The starting design is a 91-residue minibinder that lies against bacterial pyrimidine/purine nucleoside phosphorylase mainly through its fourth helix and C-terminal tail. All structures here are predicted, and every verdict on binding is computed from them rather than measured.

Target sequence: MAFPEKLTSVAIKVAANVYFDGAVVSRSVELPDGAKKTLGFMQRGQYEFNTRQAELMDIVSGSVEVMIPGADGPIRAVGGESFHVPADVEFAITVNEPTDYVCSFLPD

Starting binder: SEEKAMKKVLKKLKKLLKKVKDKENRKFVKKAIKDLEKAGDFDEFREVGIKHLEKIKKKLDTPERIWVYVSLLTALRKAGVLPPADEKYRQ

A model of the two together, with the target as the first chain:
């Protein structure tokens, strides 16, 4: 699913979320309706994350392969594609080229 | 209960095995199931789980092998066999 080119009227947390010594950086934003997202950028590499809430990952541009427990094996995603990550899992992501994403935190 | 937790892990690993395609990865999952089934108590079950995690972590060279690793890790953590994930890797 394509993500809109712009977000307007958002609150942005000034401090960045920095992971893996700067290889993955995101900014937390809050939309007018109270929805919370992160806008992130990942350098080429291999990363492990874990979830508390289920997440929708929208890939804005780039290329990834994701390894998610409960899926039917590894999944590929490129710009314009998305995937869900369940709550309370460890998952891994291989970033094949610099990748731009939006992470939406889904309610329980 | 500890018995429920151990059964949950084994159930998840048996489901995982059905989806794993590579012969070497299938062998790894089968061995992990067998060793975990032989554990005499929860402490031994945990130690066996850790041993298999350490073994697979030495060679995470394909997407499917990484997928097996995160699946085993998640199964052990969700069941309370291992402590919860470190908060700083959440995003």
């Amino acid at each position: 699913m394509a993500f809109p080119e712009k977000l307007t009227s958002v609150a942005i947390k000034v401090a960045a979320n920095v992971y893996f010594d700067g290889a993955v950086v995101s900014r937390s934003v809050e939309l007018p309706d109270g929805a919370k997202k992160t806008l992130g950028f990942m350098q080429r590499g291999q990363y492990e994350f874990n979830t508390r809430q289920a997440e929708l990952m929208d890939i804005v541009s780039g290329s990834v392969e994701v390894m998610i427990p409960g899926a039917d094996g590894p999944i590929r995603a490129v710009g314009g594609e998305s995937f869900h990550v369940p709550a309370d899992v460890e998952f891994a992501i291989t970033v094949n080229e610099p990748t731009d994403y939006v992470c939406s935190f889904l309610p329980d | 209960s500890e018995e429920k937790a151990m059964k949950k892990v084994l159930k998840k690993l048996k489901k995982l095995l059905k989806k794993v395609k590579d012969k070497e990865n299938r062998k790894f999952v089968k061995k992990a199931i067998k060793d975990l089934e032989k554990a005499g108590d929860f402490d031994e079950f945990r130690e066996v789980g850790i041993k298999h995690l350490e073994k697979i972590k030495k060679k995470l060279d394909t997407p499917e092998r990484i997928w097996v690793y995160v699946s085993l890790l998640t199964a052990l953590r969700k069941a309370g066999v291992l402590p919860p994930a470190d908060e700083k890797y959440r995003q």

Along helix 4, binder P63, I66, W67, V70, L73, T74, R77 and K78 cover a target surface formed by the stretches E65 to P74 and D88 to F91. The tail runs past target Y19, F20, F49, N50 and R52. From helix 1, binder K19 forms a salt bridge with target D72. Each trial mutates the incumbent, the best design so far, and is compared with it.

Trial 1 pairs I66D with T74R in helix 4. Binder I66 rests on target M67, while T74 contacts target P69 and V89 and hydrogen-bonds to the backbone of target E90. This form is predicted to grip the target far less tightly and is discarded. No reliable bound arrangement emerges. Charges at two close-fitting positions may be responsible, but their effects are not separated.

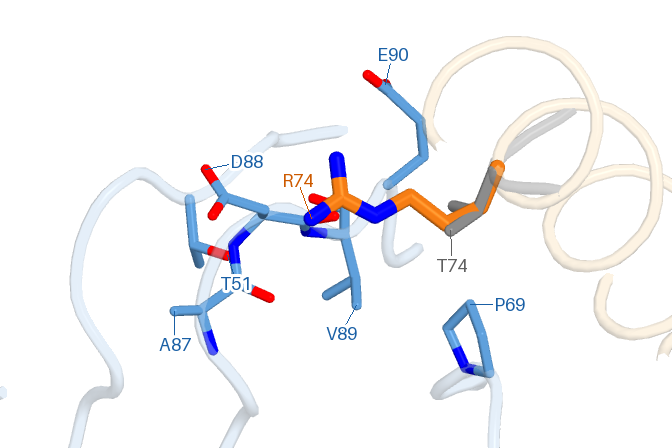
T74R, with the variant superposed on the earlier pose, shows the old side chain in gray, the new in orange, and target residues including P69, V89 and E90 in blue. Throughout, dashed lines are the polar contacts of just the one model drawn; the description keeps to bonds found in a majority of the models.

Trial 2 makes Q91M at the tip of the tail, where glutamine lies against target F49. The variant is expected to bind more strongly and becomes the incumbent. Methionine contacts target F49, M57, F91, I93 and Y101, and its backbone hydrogen-bonds to target T38. A flexible, nonpolar side chain likely suits this hydrophobic pocket better than an amide does, outweighing losses that include the salt bridge from binder E87 to target R52.

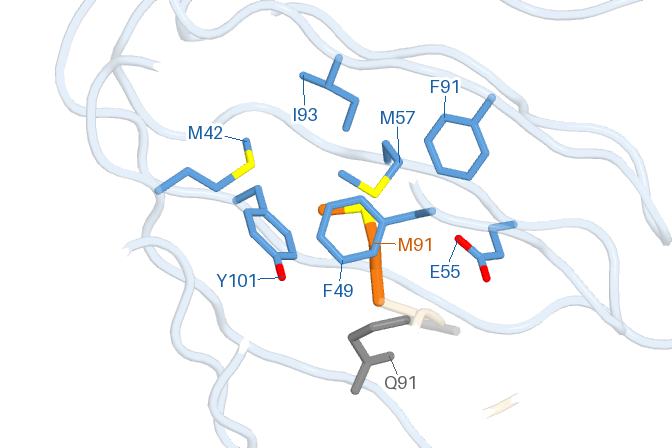
Q91M is shown among target F49, M57, F91, I93 and Y101.

Trial 3 combines H52Y, at a helix 3 position with no persistent target contact, and A85P, where the tail meets target N50. Predicted binding holds about level, and the incumbent stays. The tyrosine finds no lasting partner, and the proline touches target N50 as alanine did, consistent with an essentially unchanged interface.

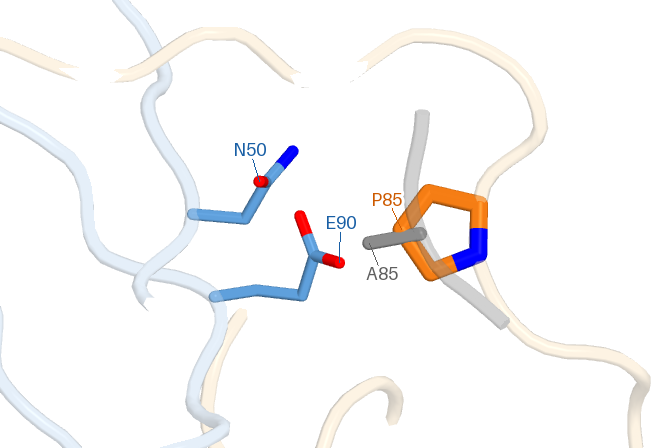
A85P is shown beside target N50 and E90.

Trial 4 tests A85G, removing the methyl group from the alanine that meets target N50. In the prediction, this leaves the binder holding the target more tightly, and A85G is carried forward. Glycine only grazes target N50 and E90, and binder Y89 loses contact with target F49, so the contacts do not explain the gain. Glycine may allow a backbone conformation that neither alanine nor proline readily adopts.

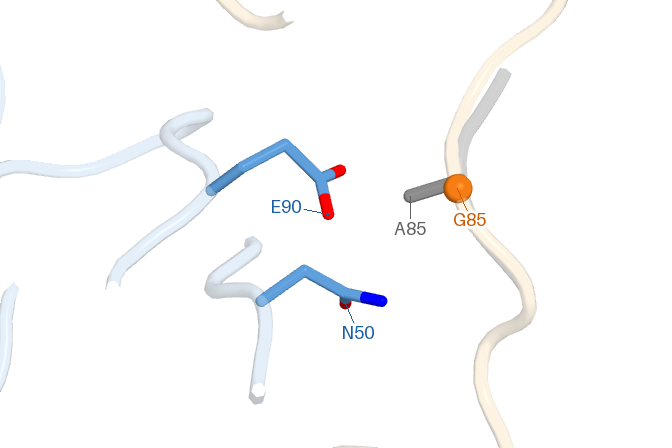
A85G appears with target N50 and E90.

Trial 5 makes L73A, shortening a helix 4 leucine that leans on target E90. With L73A installed, the design is expected to prove a far inferior binder, and it is dropped. Alanine still reaches target E90, but binder K19 loses its bonds to target G70 and D72, binder P63 leaves target E65, and binder I66 picks up target Q46. These scattered changes suggest that leucine's bulk helps set how the whole binder sits.

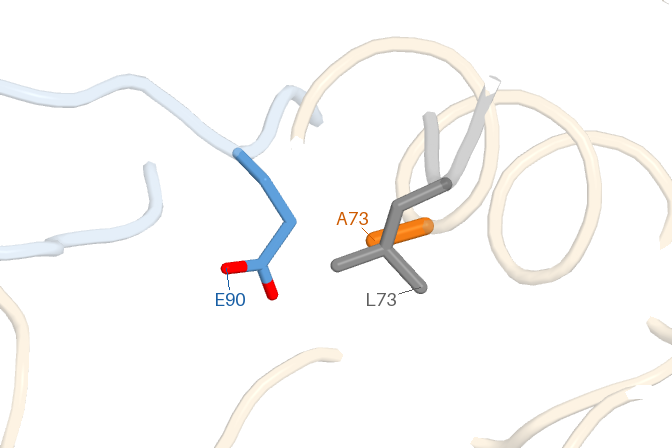
L73A is drawn next to target E90.

Trial 6 introduces two loop mutations, L60K and E87P. Binder L60 brushes target Q46 and E48, and binder E87 now has no stable partner. The resulting form grips the target more tightly in the model, and both mutations are kept. Lysine makes only glancing contact with target E48, proline makes none that persists, and binder Y89 regains target F49. A positive charge near the glutamate could help, as could a stiffer tail, but neither mutation is tested alone.

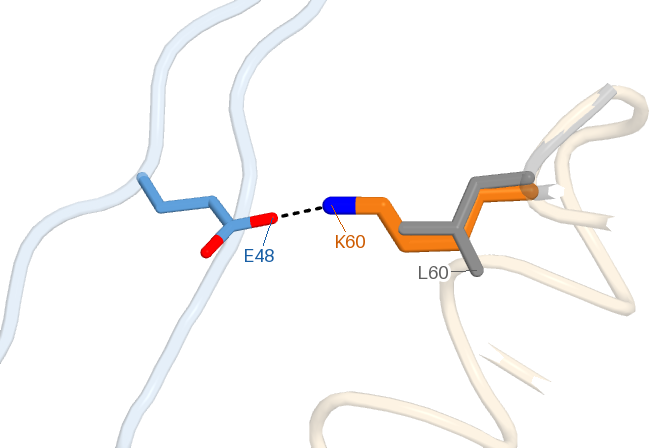
L60K is shown near target E48.

Trial 7 applies K60H to the lysine that skims target E48. The variant is predicted to bind about as strongly, so lysine remains. Histidine is similarly peripheral, while binder K57 gains a salt bridge to target E48. This edge of the interface seems to accept different polar side chains.

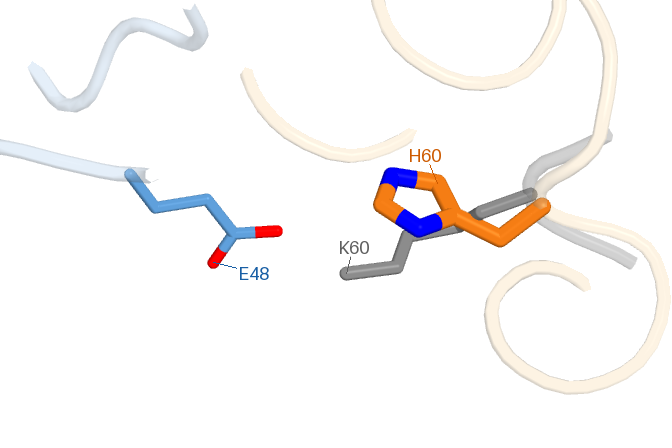
K60H appears alongside target E48.

Trial 8 examines T74R alone, replacing the threonine that sits on target P69 and V89 and bonds to the backbone of target E90. Computed binding worsens greatly, and threonine is retained. Arginine keeps the nonpolar contacts but bonds to the backbone of target D88 instead. Binder V70 and L73 both lose target E90, and the tail contacts rearrange. The long side chain probably cannot fit without displacing the helix, which may also account for part of the trial 1 result.

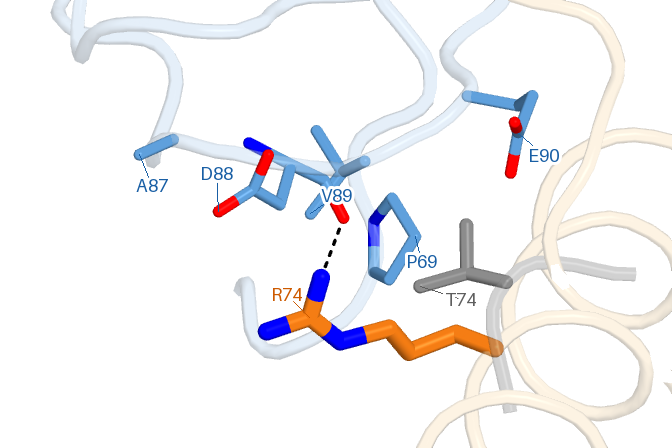
T74R is shown with target P69, D88, V89 and E90.

Trial 9 couples K60R, at the lysine bordering target E48, with T74S, at the threonine that meets target P69, V89 and E90. The pair is predicted to leave the binder attached about as tightly, and neither is adopted. Arginine forms a salt bridge with target E48, and serine preserves threonine's contacts, including the hydrogen bond to the target E90 backbone. A small hydroxyl side chain thus appears to suit binder position 74, although offsetting effects cannot be excluded.

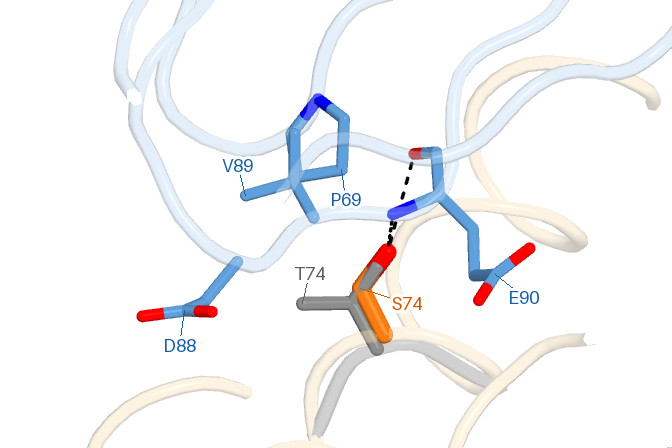
T74S is drawn among target P69, D88, V89 and E90.

Trial 10 makes Y89E in the tail, where tyrosine lies against target F20 and F49 and shares a main-chain hydrogen bond with target N50. With glutamate installed, the design is expected to be an inferior binder and is set aside. The hydrogen bond survives, but both phenylalanine contacts disappear. A carboxylate is presumably a poor substitute for a ring on this aromatic patch.

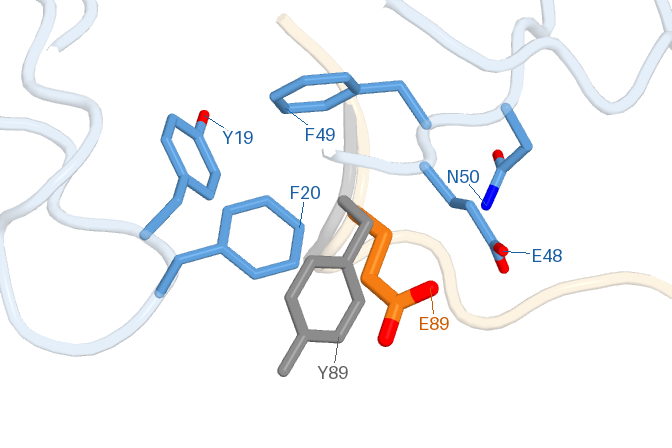
Y89E appears with target Y19, F20, F49 and N50.

Trial 11 joins L73A, at the leucine resting on target E90, to M91D, at the methionine in the hydrophobic pocket. This form is modelled as gripping the target far less tightly, and the incumbent stands. Alanine scarcely reaches target E90, aspartate only brushes target N17, Y19, T38 and F105, and binder R90 loses its hydrogen bonds to target Y19 and N50. Burying a charge in the pocket is likely unfavorable, but L73A is very costly by itself, so the share due to M91D is unknown.

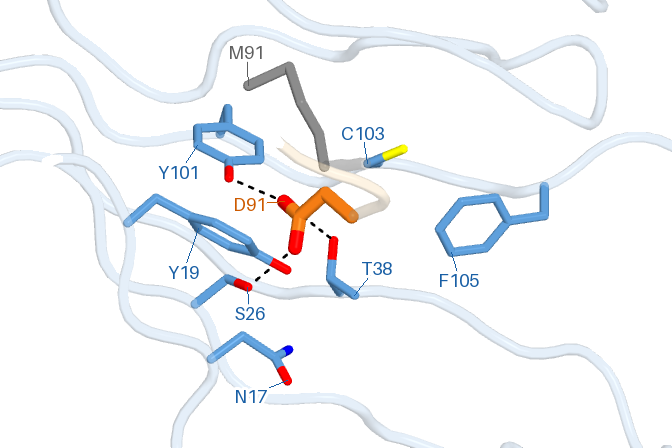
M91D is shown near target N17, Y19, T38 and F105.

Trial 12 combines Y69M in helix 4 with D86E in the tail. The tyrosine lightly touches target E48, and the aspartate's backbone hydrogen-bonds to target N50. Predicted binding worsens, and both mutations are dropped. The new residues keep those contacts, but binder R90 loses its hold on target N50, while binder Y89 and M91 acquire new interactions. A shifted tail may underlie the decline, which cannot be assigned to either mutation.

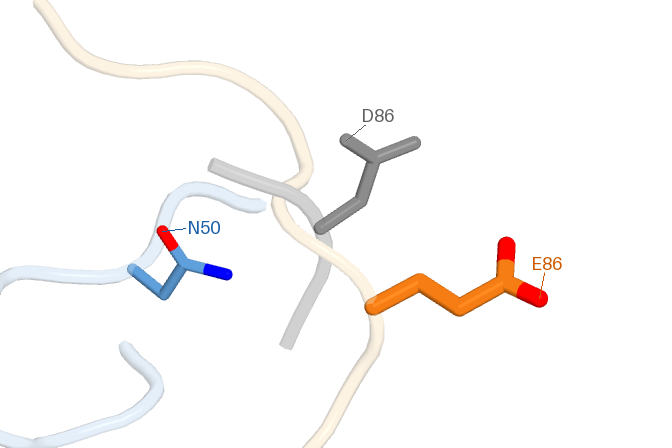
D86E is drawn beside target N50.

Trial 13 makes P63A and R77M in helix 4. The proline contacts target E65 and P74, and the arginine lies along target E90 and forms a salt bridge with it. The mutations are predicted to leave the binder holding the target more tightly, and both enter the incumbent. Alanine keeps proline's contacts, and methionine stays against target E90 without the charge pairing. The salt bridge therefore seems dispensable. Altered helix geometry or nonpolar packing might supply the gain, but the contacts do not say which.

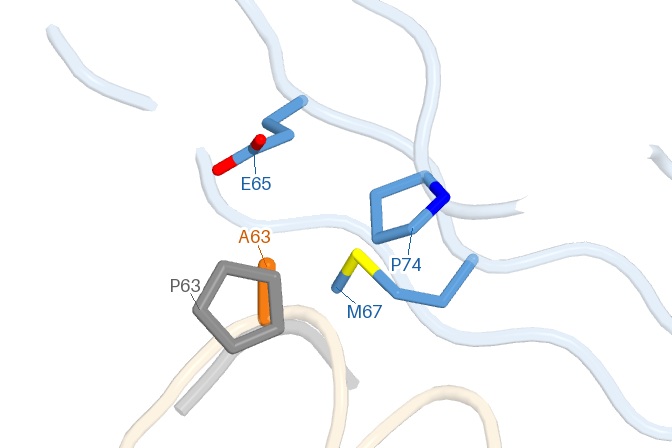
P63A appears with target E65, M67 and P74.

Trial 14 pairs Y69F, at the tyrosine grazing target E48, with M77T, at the methionine lying on target E90. With these installed, the design is expected to prove an inferior binder and is not kept. Phenylalanine settles against target E48, but threonine has no lasting target contact, and binder A63, W67 and K78 lose target E65, P74 and D88, respectively. A short, branched residue may offer too little reach and helix support, though Y69F could also contribute.

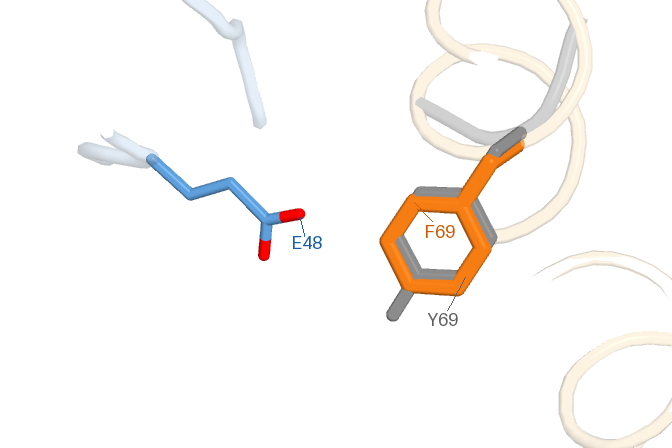
Y69F is shown next to target E48.

Trial 15 introduces V70R in the middle of helix 4, where valine nestles among target M67, P69, E90 and F91. The variant is predicted to bind far less strongly, so valine stays. Arginine gains a salt bridge to target E90 but gives up target M67. Binder L73 also loses target E90, and binder K60 loses the salt bridge it now makes to target E48 in the incumbent. The largely nonpolar site probably has too little room for a long, charged side chain.

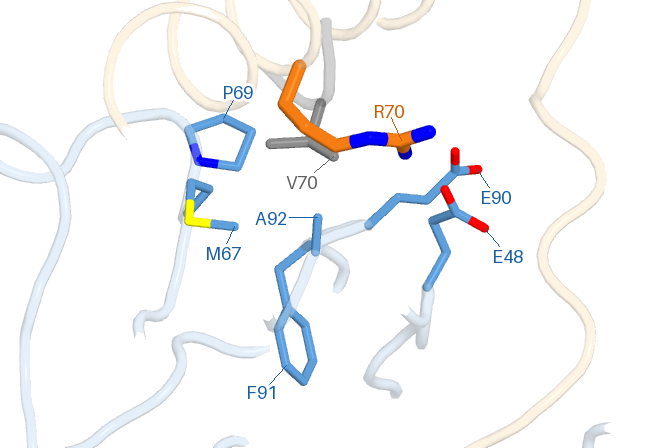
V70R is drawn among target M67, P69, E90, F91 and A92.

Trial 16 combines K60R, at the lysine paired with target E48, and M91Q, which returns the pocket methionine to glutamine. Computed binding worsens sharply, and the incumbent is unchanged. Arginine maintains the salt bridge, but glutamine makes no sustained contact, and binder Y89 loses its main-chain bond to target N50. Losing the pocket anchor is the likely cause, since trial 2 isolates the reverse exchange and K60R appears tolerated in trial 9.

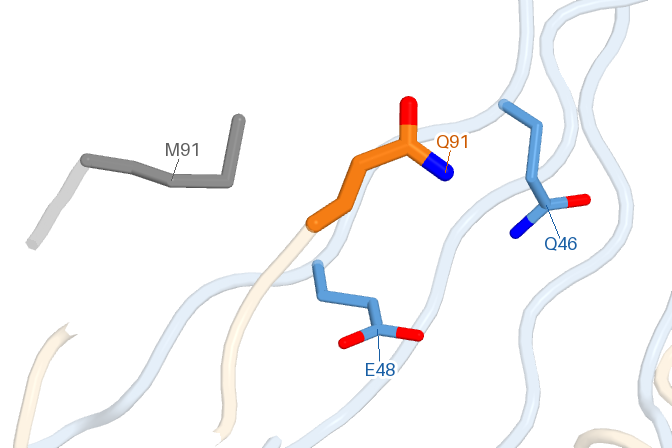
M91Q is shown with target Q46 and E48, the old binder being superposed on the new pose.

Trial 17 makes E64I in helix 4 and R90K in the tail. The glutamate skims target P74, while the arginine contacts target N50 and R52, hydrogen-bonding to the former and, through its backbone, to target Y19. The pair is predicted to leave the binder attached far less tightly and is rejected. Isoleucine rests on target P74. Lysine keeps the backbone bond but trades target N50 and R52 for F105, and neighboring tail contacts shift. Arginine's guanidinium group may help position the tail, although its role is not isolated.

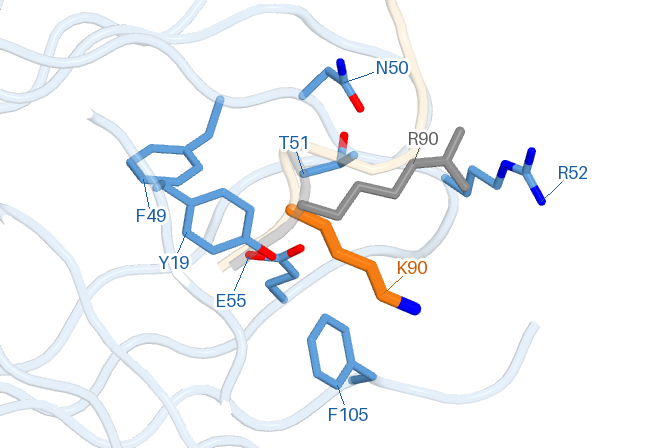
R90K appears with target Y19, N50, R52 and F105.

The best design overall is that of trial 13, carrying L60K, P63A, R77M, A85G, E87P and Q91M. It is predicted to bind far better than the starting design, and its interface is modelled with confidence.

Final binder: SEEKAMKKVLKKLKKLLKKVKDKENRKFVKKAIKDLEKAGDFDEFREVGIKHLEKIKKKKDTAERIWVYVSLLTALMKAGVLPPGDPKYRM

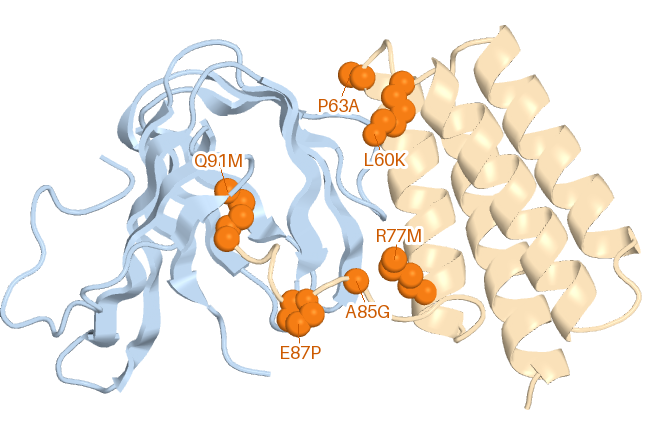
The final complex is shown with the target in pale blue, the binder in pale orange, and side chains that differ from the start as orange spheres.

The predictions favor a binder that seats a closely fitting helix on this target and anchors its tail in the hydrophobic pocket. On the binder's helix, that means a compact nonpolar valine at 70, the bulk of leucine at 73, and a small hydroxyl residue at 74 that bonds to the target E90 backbone. A long side chain such as methionine appears to suit 77. Binder W67 and K19 also engage the target loop around D72, though neither is varied.

In the binder's tail, the predictions favor methionine at 91 for the pocket lined by target F49, M57, F91, I93 and Y101, an aromatic ring at 89 for target F20 and F49, glycine at 85 and, less certainly, arginine at 90. Binder position 60 appears to accept lysine, histidine or arginine. The changes to avoid are arginine at 70 or 74, alanine at 73, a negative charge at 89, and a polar residue at 91. An added salt bridge is no assurance of better predicted binding, which seems to depend more on fit and nonpolar contact.